A small helical domain poses a mixed problem in recognition: its exposed tyrosines, charged side chains and loop backbone lie close together, and a partner must repay each polar group for the water it displaces. The target here was a transposase IS30-like HTH domain-containing protein from Oscillospiraceae, and its partner was a 66-residue minibinder. All structures and binding effects described here were computed, not measured.

Target sequence: MAKHMTQDDRKVLEARYNAGQSVAGIARAMSFNYSTIYKELKRGDTGKMDANGRAGYSAELGQKRLYNAKQRLRYRADCPEE

Starting binder sequence: MSEHQREAVREFVEALRSGRPDRPHRARMAQHERLVAEGKTPDDPSLSEGAREALIIMREVKRRLQ

The predicted pose of the binder on its target:
Amino acid sequence: MAKHMTQDDRKVLEARYNAGQSVAGIARAMSFNYSTIYKELKRGDTGKMDANGRAGYSAELGQKRLYNAKQRLRYRADCPEE
Amino acid sequence: MSEHQREAVREFVEALRSGRPDRPHRARMAQHERLVAEGKTPDDPSLSEGAREALIIMREVKRRLQ
């Protein structure tokens, strides 16, 4: 089973990714499955191109989206996703 | 090719065959096309690890699809 990423992990991912490191290399270095890192990149996707020519990632955005998803489950909410 | 890179290739192939690659996959495809258009190869020492990986992975993805 894949382990869960903490917010500290998201910050490390952000730093390595912004430095231009490979996603597979980051996954190996952080001892996560590739799919775990990829899901986080998708969760925190800024919608913009970064300086390395890849989809931009924000650890802050990743955390906010994860938190918002968890709040929706807890409340059985009909709240919008913001 | 590393085990993580092989997983990346499998996930990319699956996404393309499903017809629904999400934005990070599409962005990697665009990065690869740009690097190819610039004449870059995986052995270029100026490439970041991520750019080199894009060239390596997308070459294998294309091979598996055609």
């Amino acid at each position: 089973m894949a382990k869960h990423m903490t917010q500290d992990d998201r910050k490390v991912l952000e730093a390595r990714y912004n430095a231009g490191q490979s996603v597979a290399g980051i996954a190996r270095a952080m001892s996560f499955n590739y799919s775990t890192i990829y899901k986080e990149l998708k969760r925190g996707d800024t919608g913009k191109m970064d300086a390395n020519g890849r989809a931009g990632y924000s650890a802050e955005l990743g955390q906010k989206r994860l938190y918002n998803a968890k709040q929706r489950l807890r409340y059985r909410a009909d709240c919008p996703e913001e | 090719m590393s085990e993580h890179q092989r997983e990346a290739v499998r996930e990319f192939v699956e996404a393309l065959r499903s017809g629904r690659p999400d934005r990070p996959h599409r962005a990697r495809m665009a990065q690869h096309e740009r690097l190819v258009a610039e004449g870059k190869t995986p052995d270029d020492p100026s490439l970041s690890e991520g750019a080199r990986e894009a060239l390596i992975i997308m070459r294998e993805v294309k091979r598996r699809l055609q």

Each mutant was compared with its parent, the best design up to that point.

The binder edit Pro24Leu was predicted to strengthen binding. Proline, early in the second helix, had rested against the target's Tyr38 and Lys42; leucine kept both and also reached Leu41, Asp45 and Ala55. The wider nonpolar coverage probably outweighed the contacts lost by binder residues Glu11 and Arg23. This mutant became the parent.

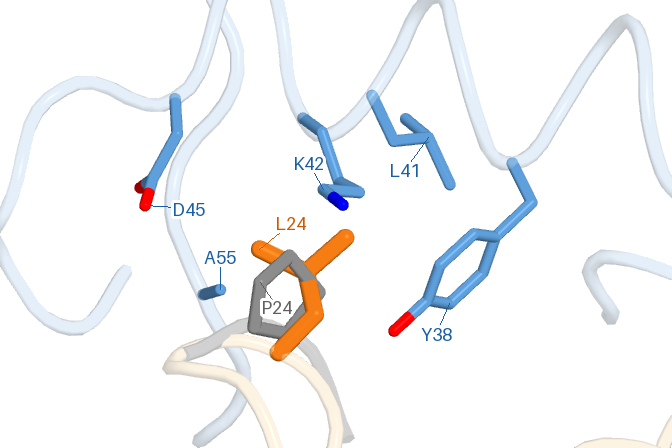
Pro24Leu, with the old side chain gray, the new one orange, and target residues Tyr38, Leu41, Lys42, Asp45 and Ala55 blue. Only one of the repeated predictions is pictured each time, with dashes for its possible hydrogen bonds; the text counts only contacts that most of the models share.

Gly50Asp, in the third helix, scored below the parent and was discarded. Aspartate preserved glycine's backbone hydrogen bond to target Gly20, touched target Ser22 and formed a salt bridge with target Arg54, while binder Ser48 lost contact with Gly20. The ion pair may not have repaid the cost of partly desolvating a carboxylate.

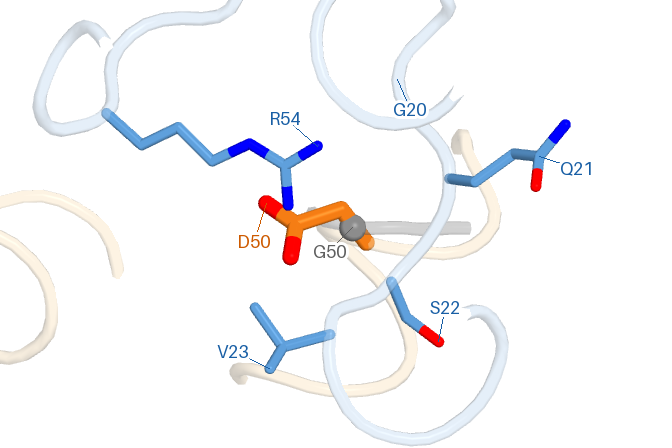
Gly50Asp beside target Gly20, Ser22 and Arg54.

With Glu14Arg and Ala27Met together, the modelled interaction got stronger, and both edits were kept. Binder position 14 made no lasting target contact in either form. In the second helix, Ala27 had touched only target Ala55, whereas methionine also lay against Met49 and Arg54 of the same loop. That packing was the likelier cause, although neither edit was tested alone.

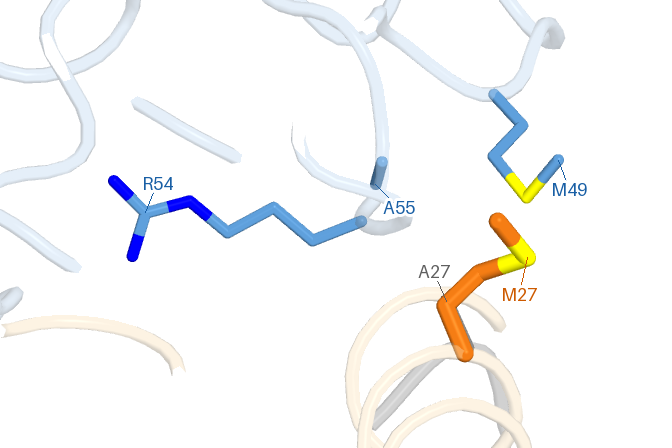
Ala27Met beside target Met49, Arg54 and Ala55.

Pairing Arg28Met with Gly50Asp gave a much poorer predicted binder. Binder position 28 merely traded a glancing contact with target Val23 for one with Tyr34. Asp50 again paired with target Arg54, and binder Ser48 again left target Gly20. These changes did not explain the size of the loss.

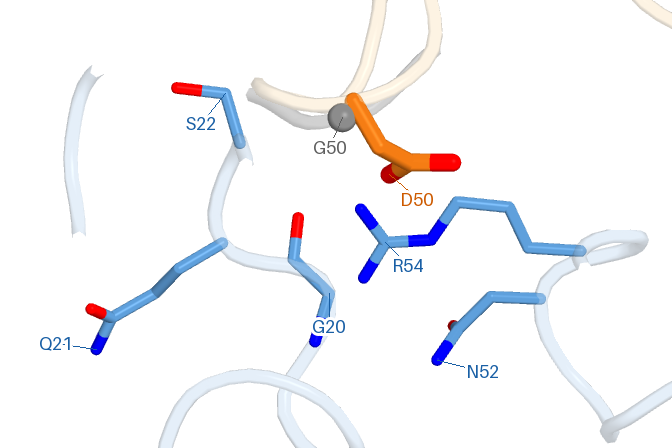
Gly50Asp among target Gly20, Asn52 and Arg54.

Glu53Ile was predicted to destabilize the complex severely. From the third helix, glutamate had touched target Ser22 and hydrogen-bonded to the backbone of Val23 and Ala24, at the start of a helix, where exposed amide groups suit a carboxylate. Isoleucine's side chain could not form such bonds, but the mutant could not be placed reliably, so the cause remained uncertain.

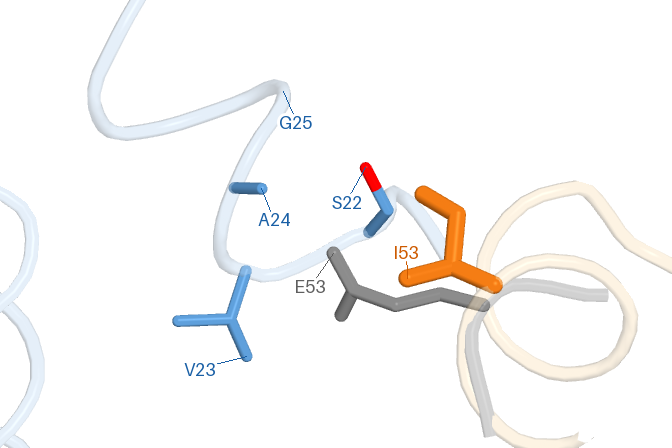
Glu53Ile laid onto the parent's pose, near target Ser22, Val23 and Ala24.

Gly50Asp alone, now on the parent carrying Met27, was predicted to weaken binding. Once more it kept the bond to target Gly20 and added a salt bridge to Arg54, to no advantage. The loss was smaller than with Arg28Met alongside, suggesting that the latter had added to the damage in that pairing.

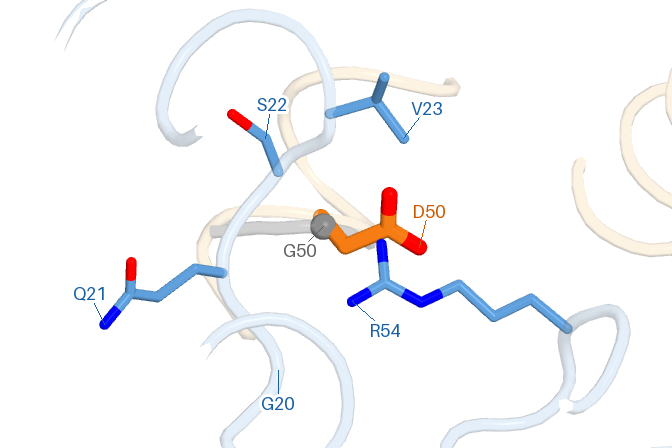
Gly50Asp with target Gly20, Ser22 and Arg54.

Glu11Met, in the first helix, scored level with the parent and was not retained. Glutamate had only grazed target Tyr38, while methionine lay against Tyr34, Ser35 and Tyr38. Extra contact brought no evident gain here.

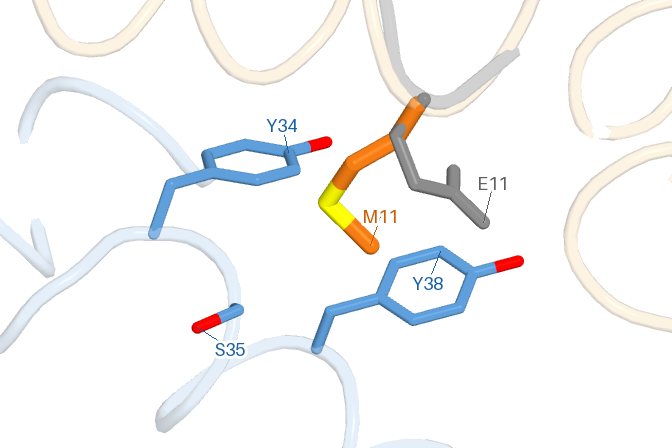
Glu11Met beside target Tyr34, Ser35 and Tyr38.

The modelled interaction got weaker with Leu24Tyr and Gln31Ala. Tyrosine met the same target residues as leucine, while alanine gave up glutamine's hydrogen bond to the backbone of target Asn52 and touched Met49 and Arg54 instead. The binder shifted, and its His4 left target Ala24, Ala27 and Arg28. Either the bulky ring or the missing bond could have been responsible.

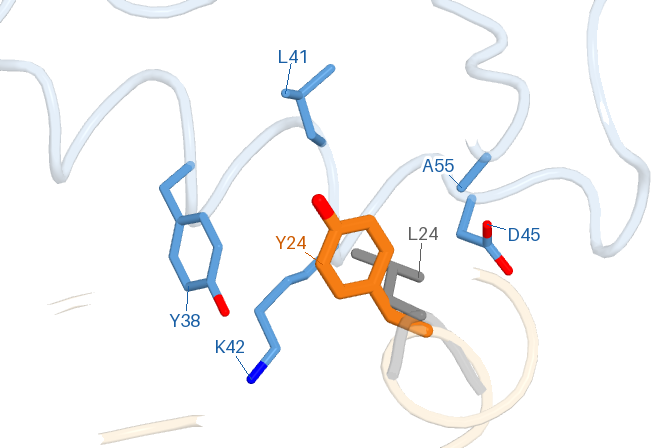
Leu24Tyr near target Tyr38, Leu41 and Lys42, with the parent laid onto the new pose.

The mutant combining Ala8Gly and Arg28Met was a better predicted binder and became the parent. Glycine surrendered most of alanine's contact with target Tyr34, and Met28 found no steady partner where arginine had brushed target Val23. However, binder Gln5 now touched target Ala24, and binder Glu7 hydrogen-bonded to the backbone and side chain of target Ser35. The first helix may have settled more favorably, though the credit could not be assigned to either edit.

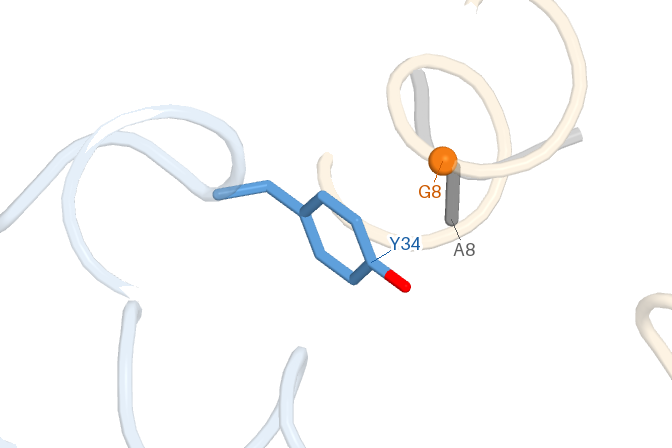
Ala8Gly beside target Tyr34.

Gly8Met left predicted binding essentially unchanged, so glycine stayed. Methionine reached target Ala24 and Tyr34, but the new contacts of binder Gln5 and Glu7 disappeared. Packing gained and hydrogen bonds lost seemed to balance.

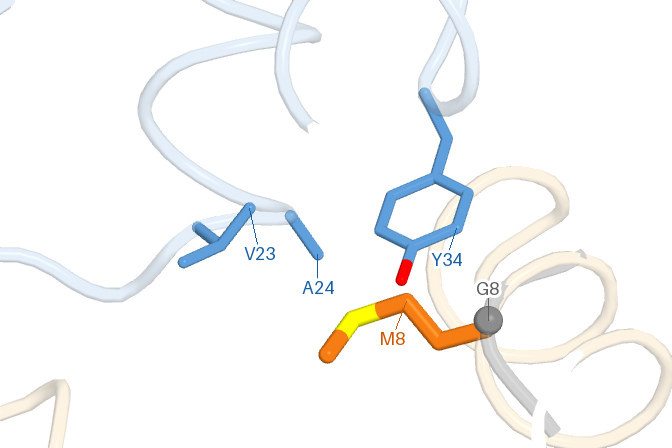
Gly8Met among target Val23, Ala24 and Tyr34.

Glu53Met scored about the same as the parent and was not adopted. Methionine kept contact with target Ser22 but lost the backbone bonds to Val23 and Ala24, while binder Arg23 and Gln31 gained contacts elsewhere. A carboxylate was therefore dispensable in this parent, and isoleucine's earlier failure may have owed something to its rigid, branched shape.

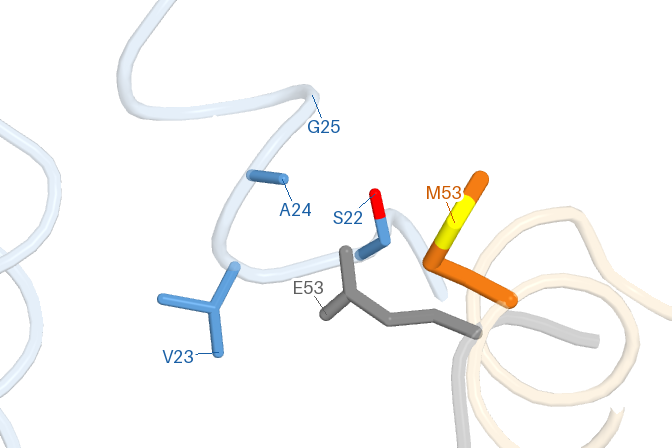
Glu53Met beside target Ser22, Val23 and Ala24.

Ser2Glu made no appreciable difference to the modelled interaction, and the parent stood. Serine, near the binder's amino terminus, had skimmed target Ala24; glutamate formed a salt bridge with target Arg28. Water probably screened so peripheral a pair.

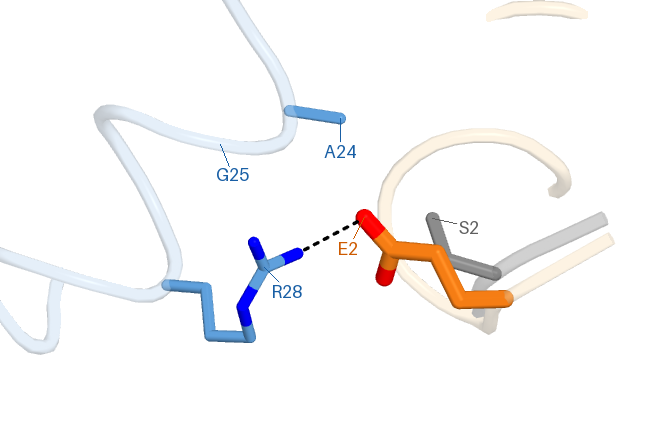
Ser2Glu near target Ala24, Gly25 and Arg28.

Gly8Leu was predicted to destabilize the complex. Leucine restored packing against target Tyr34, but binder Glu7 lost its bonds to target Ser35, and binder His4 its bond to the backbone of target Phe32. Since methionine had been tolerated, branching seemed a likelier obstacle than size.

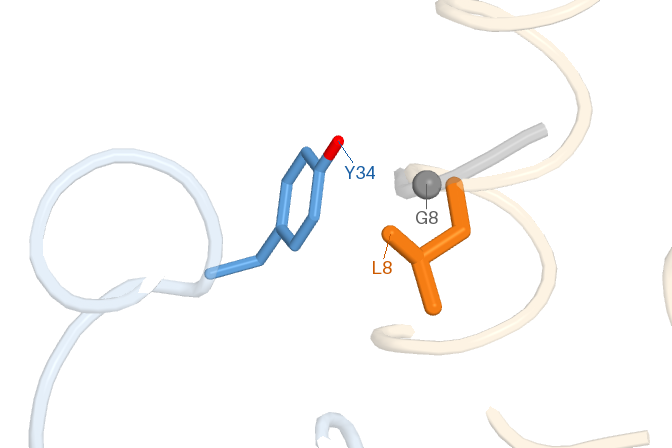
Gly8Leu beside target Tyr34.

Asp22Met scored far below the parent. From the loop before the binder's second helix, aspartate had made a hydrogen bond to target Tyr38 and a salt bridge with Lys42. Methionine merely lay against that lysine, apparently a poor substitute for a carboxylate serving both partners.

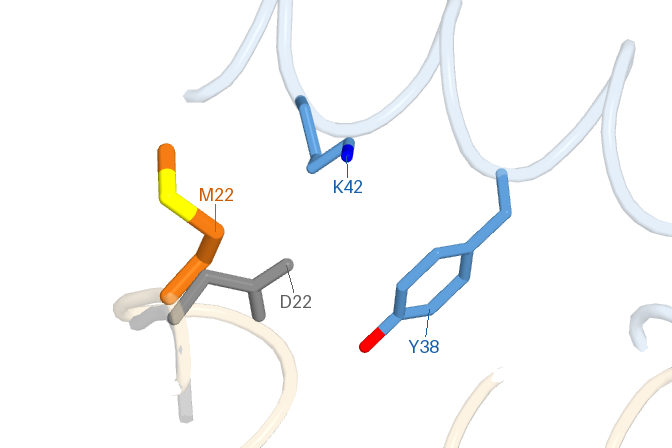
Asp22Met with target Tyr38 and Lys42.

Together, Asp22Gln and Arg34Lys were predicted to weaken binding greatly. The first removed the charge facing target Lys42, and the second replaced a second-helix arginine that had hydrogen-bonded to the backbone of target Gly53. No dependable arrangement of the complex emerged, and the two effects could not be separated.

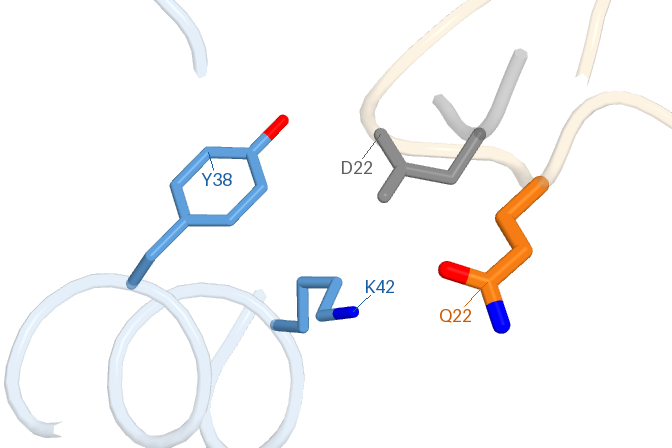
Asp22Gln with target Tyr38 and Lys42.

Glu49Asp, in the third helix, was neutral in the prediction and was not carried forward. The shorter acid touched target Gln21 and Ser22 just as glutamate had, so reach seemed unimportant there.

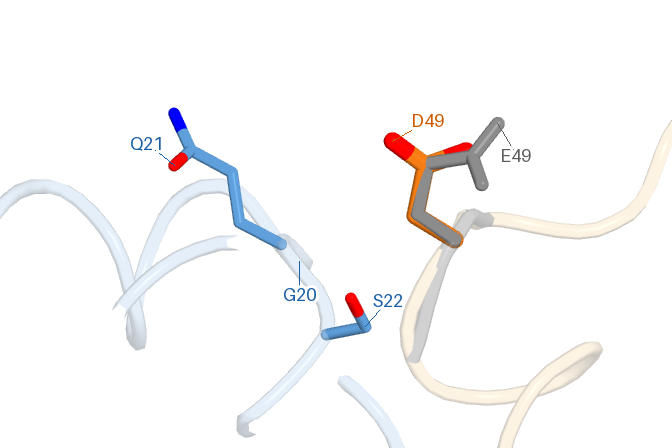
Glu49Asp beside target Gly20, Gln21 and Ser22.

His4Tyr with Glu53Arg produced a far poorer predicted binder, whose position on the target was unresolved. Histidine had nestled among target Ala24, Ala27, Arg28 and Tyr34 while bonding to the Phe32 backbone. Tyrosine may have been too large for that niche, and arginine may have been ill suited to the backbone amides that glutamate had engaged.

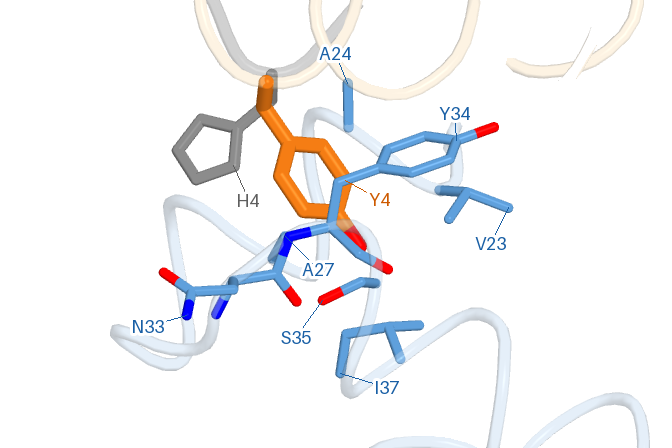
His4Tyr laid onto the parent's pose, near target Ala24, Ala27 and Tyr34.

With Asp22Gln and Met27Gly, the modelled interaction got much weaker. Glutamine still touched target Lys42 but lost the salt bridge and the bond to Tyr38. Glycine abandoned the packing against target Met49, Arg54 and Ala55. Both losses plausibly contributed.

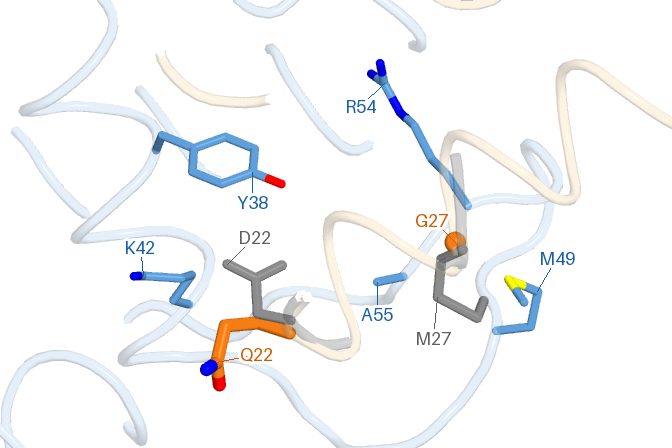
Asp22Gln and Met27Gly with target Tyr38, Lys42, Met49, Arg54 and Ala55.

The best design thus carried Ala8Gly, Glu14Arg, Pro24Leu, Ala27Met and Arg28Met. It scored far above the starting binder, and its interface was predicted with confidence.

Final binder sequence: MSEHQREGVREFVRALRSGRPDRLHRMMMAQHERLVAEGKTPDDPSLSEGAREALIIMREVKRRLQ

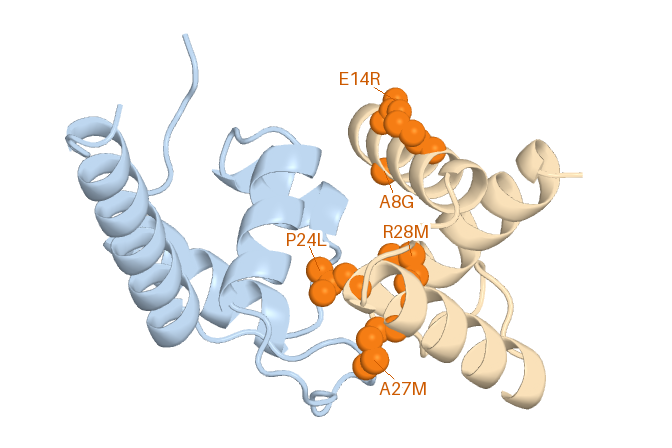
The final complex, with the target pale blue, the binder pale orange and the side chains that differ from the start as orange spheres.

The predictions favored a binder centered on the target's Tyr38 and Lys42, with aspartate at binder position 22 engaging both, leucine at 24 packing alongside, and the unvaried His25 bonding to the tyrosine. Methionine at 27 appeared to suit the target loop bearing Met49, Arg54 and Ala55. Around this core, binder His4, Gln31 and Arg34 bonded to target backbone and seemed worth preserving, although each was changed only in a double mutant. Glycine was preferred to aspartate at binder position 50, glycine or methionine served at 8, and glutamate or methionine at 53.

The predictions disfavored removing the charge at binder position 22 and placing leucine at 8 or isoleucine at 53, and paired edits cast doubt on tyrosine at 4 or 24 and arginine at 53. Added salt bridges from positions 2 and 50, or more packing against target Tyr34, brought no predicted benefit.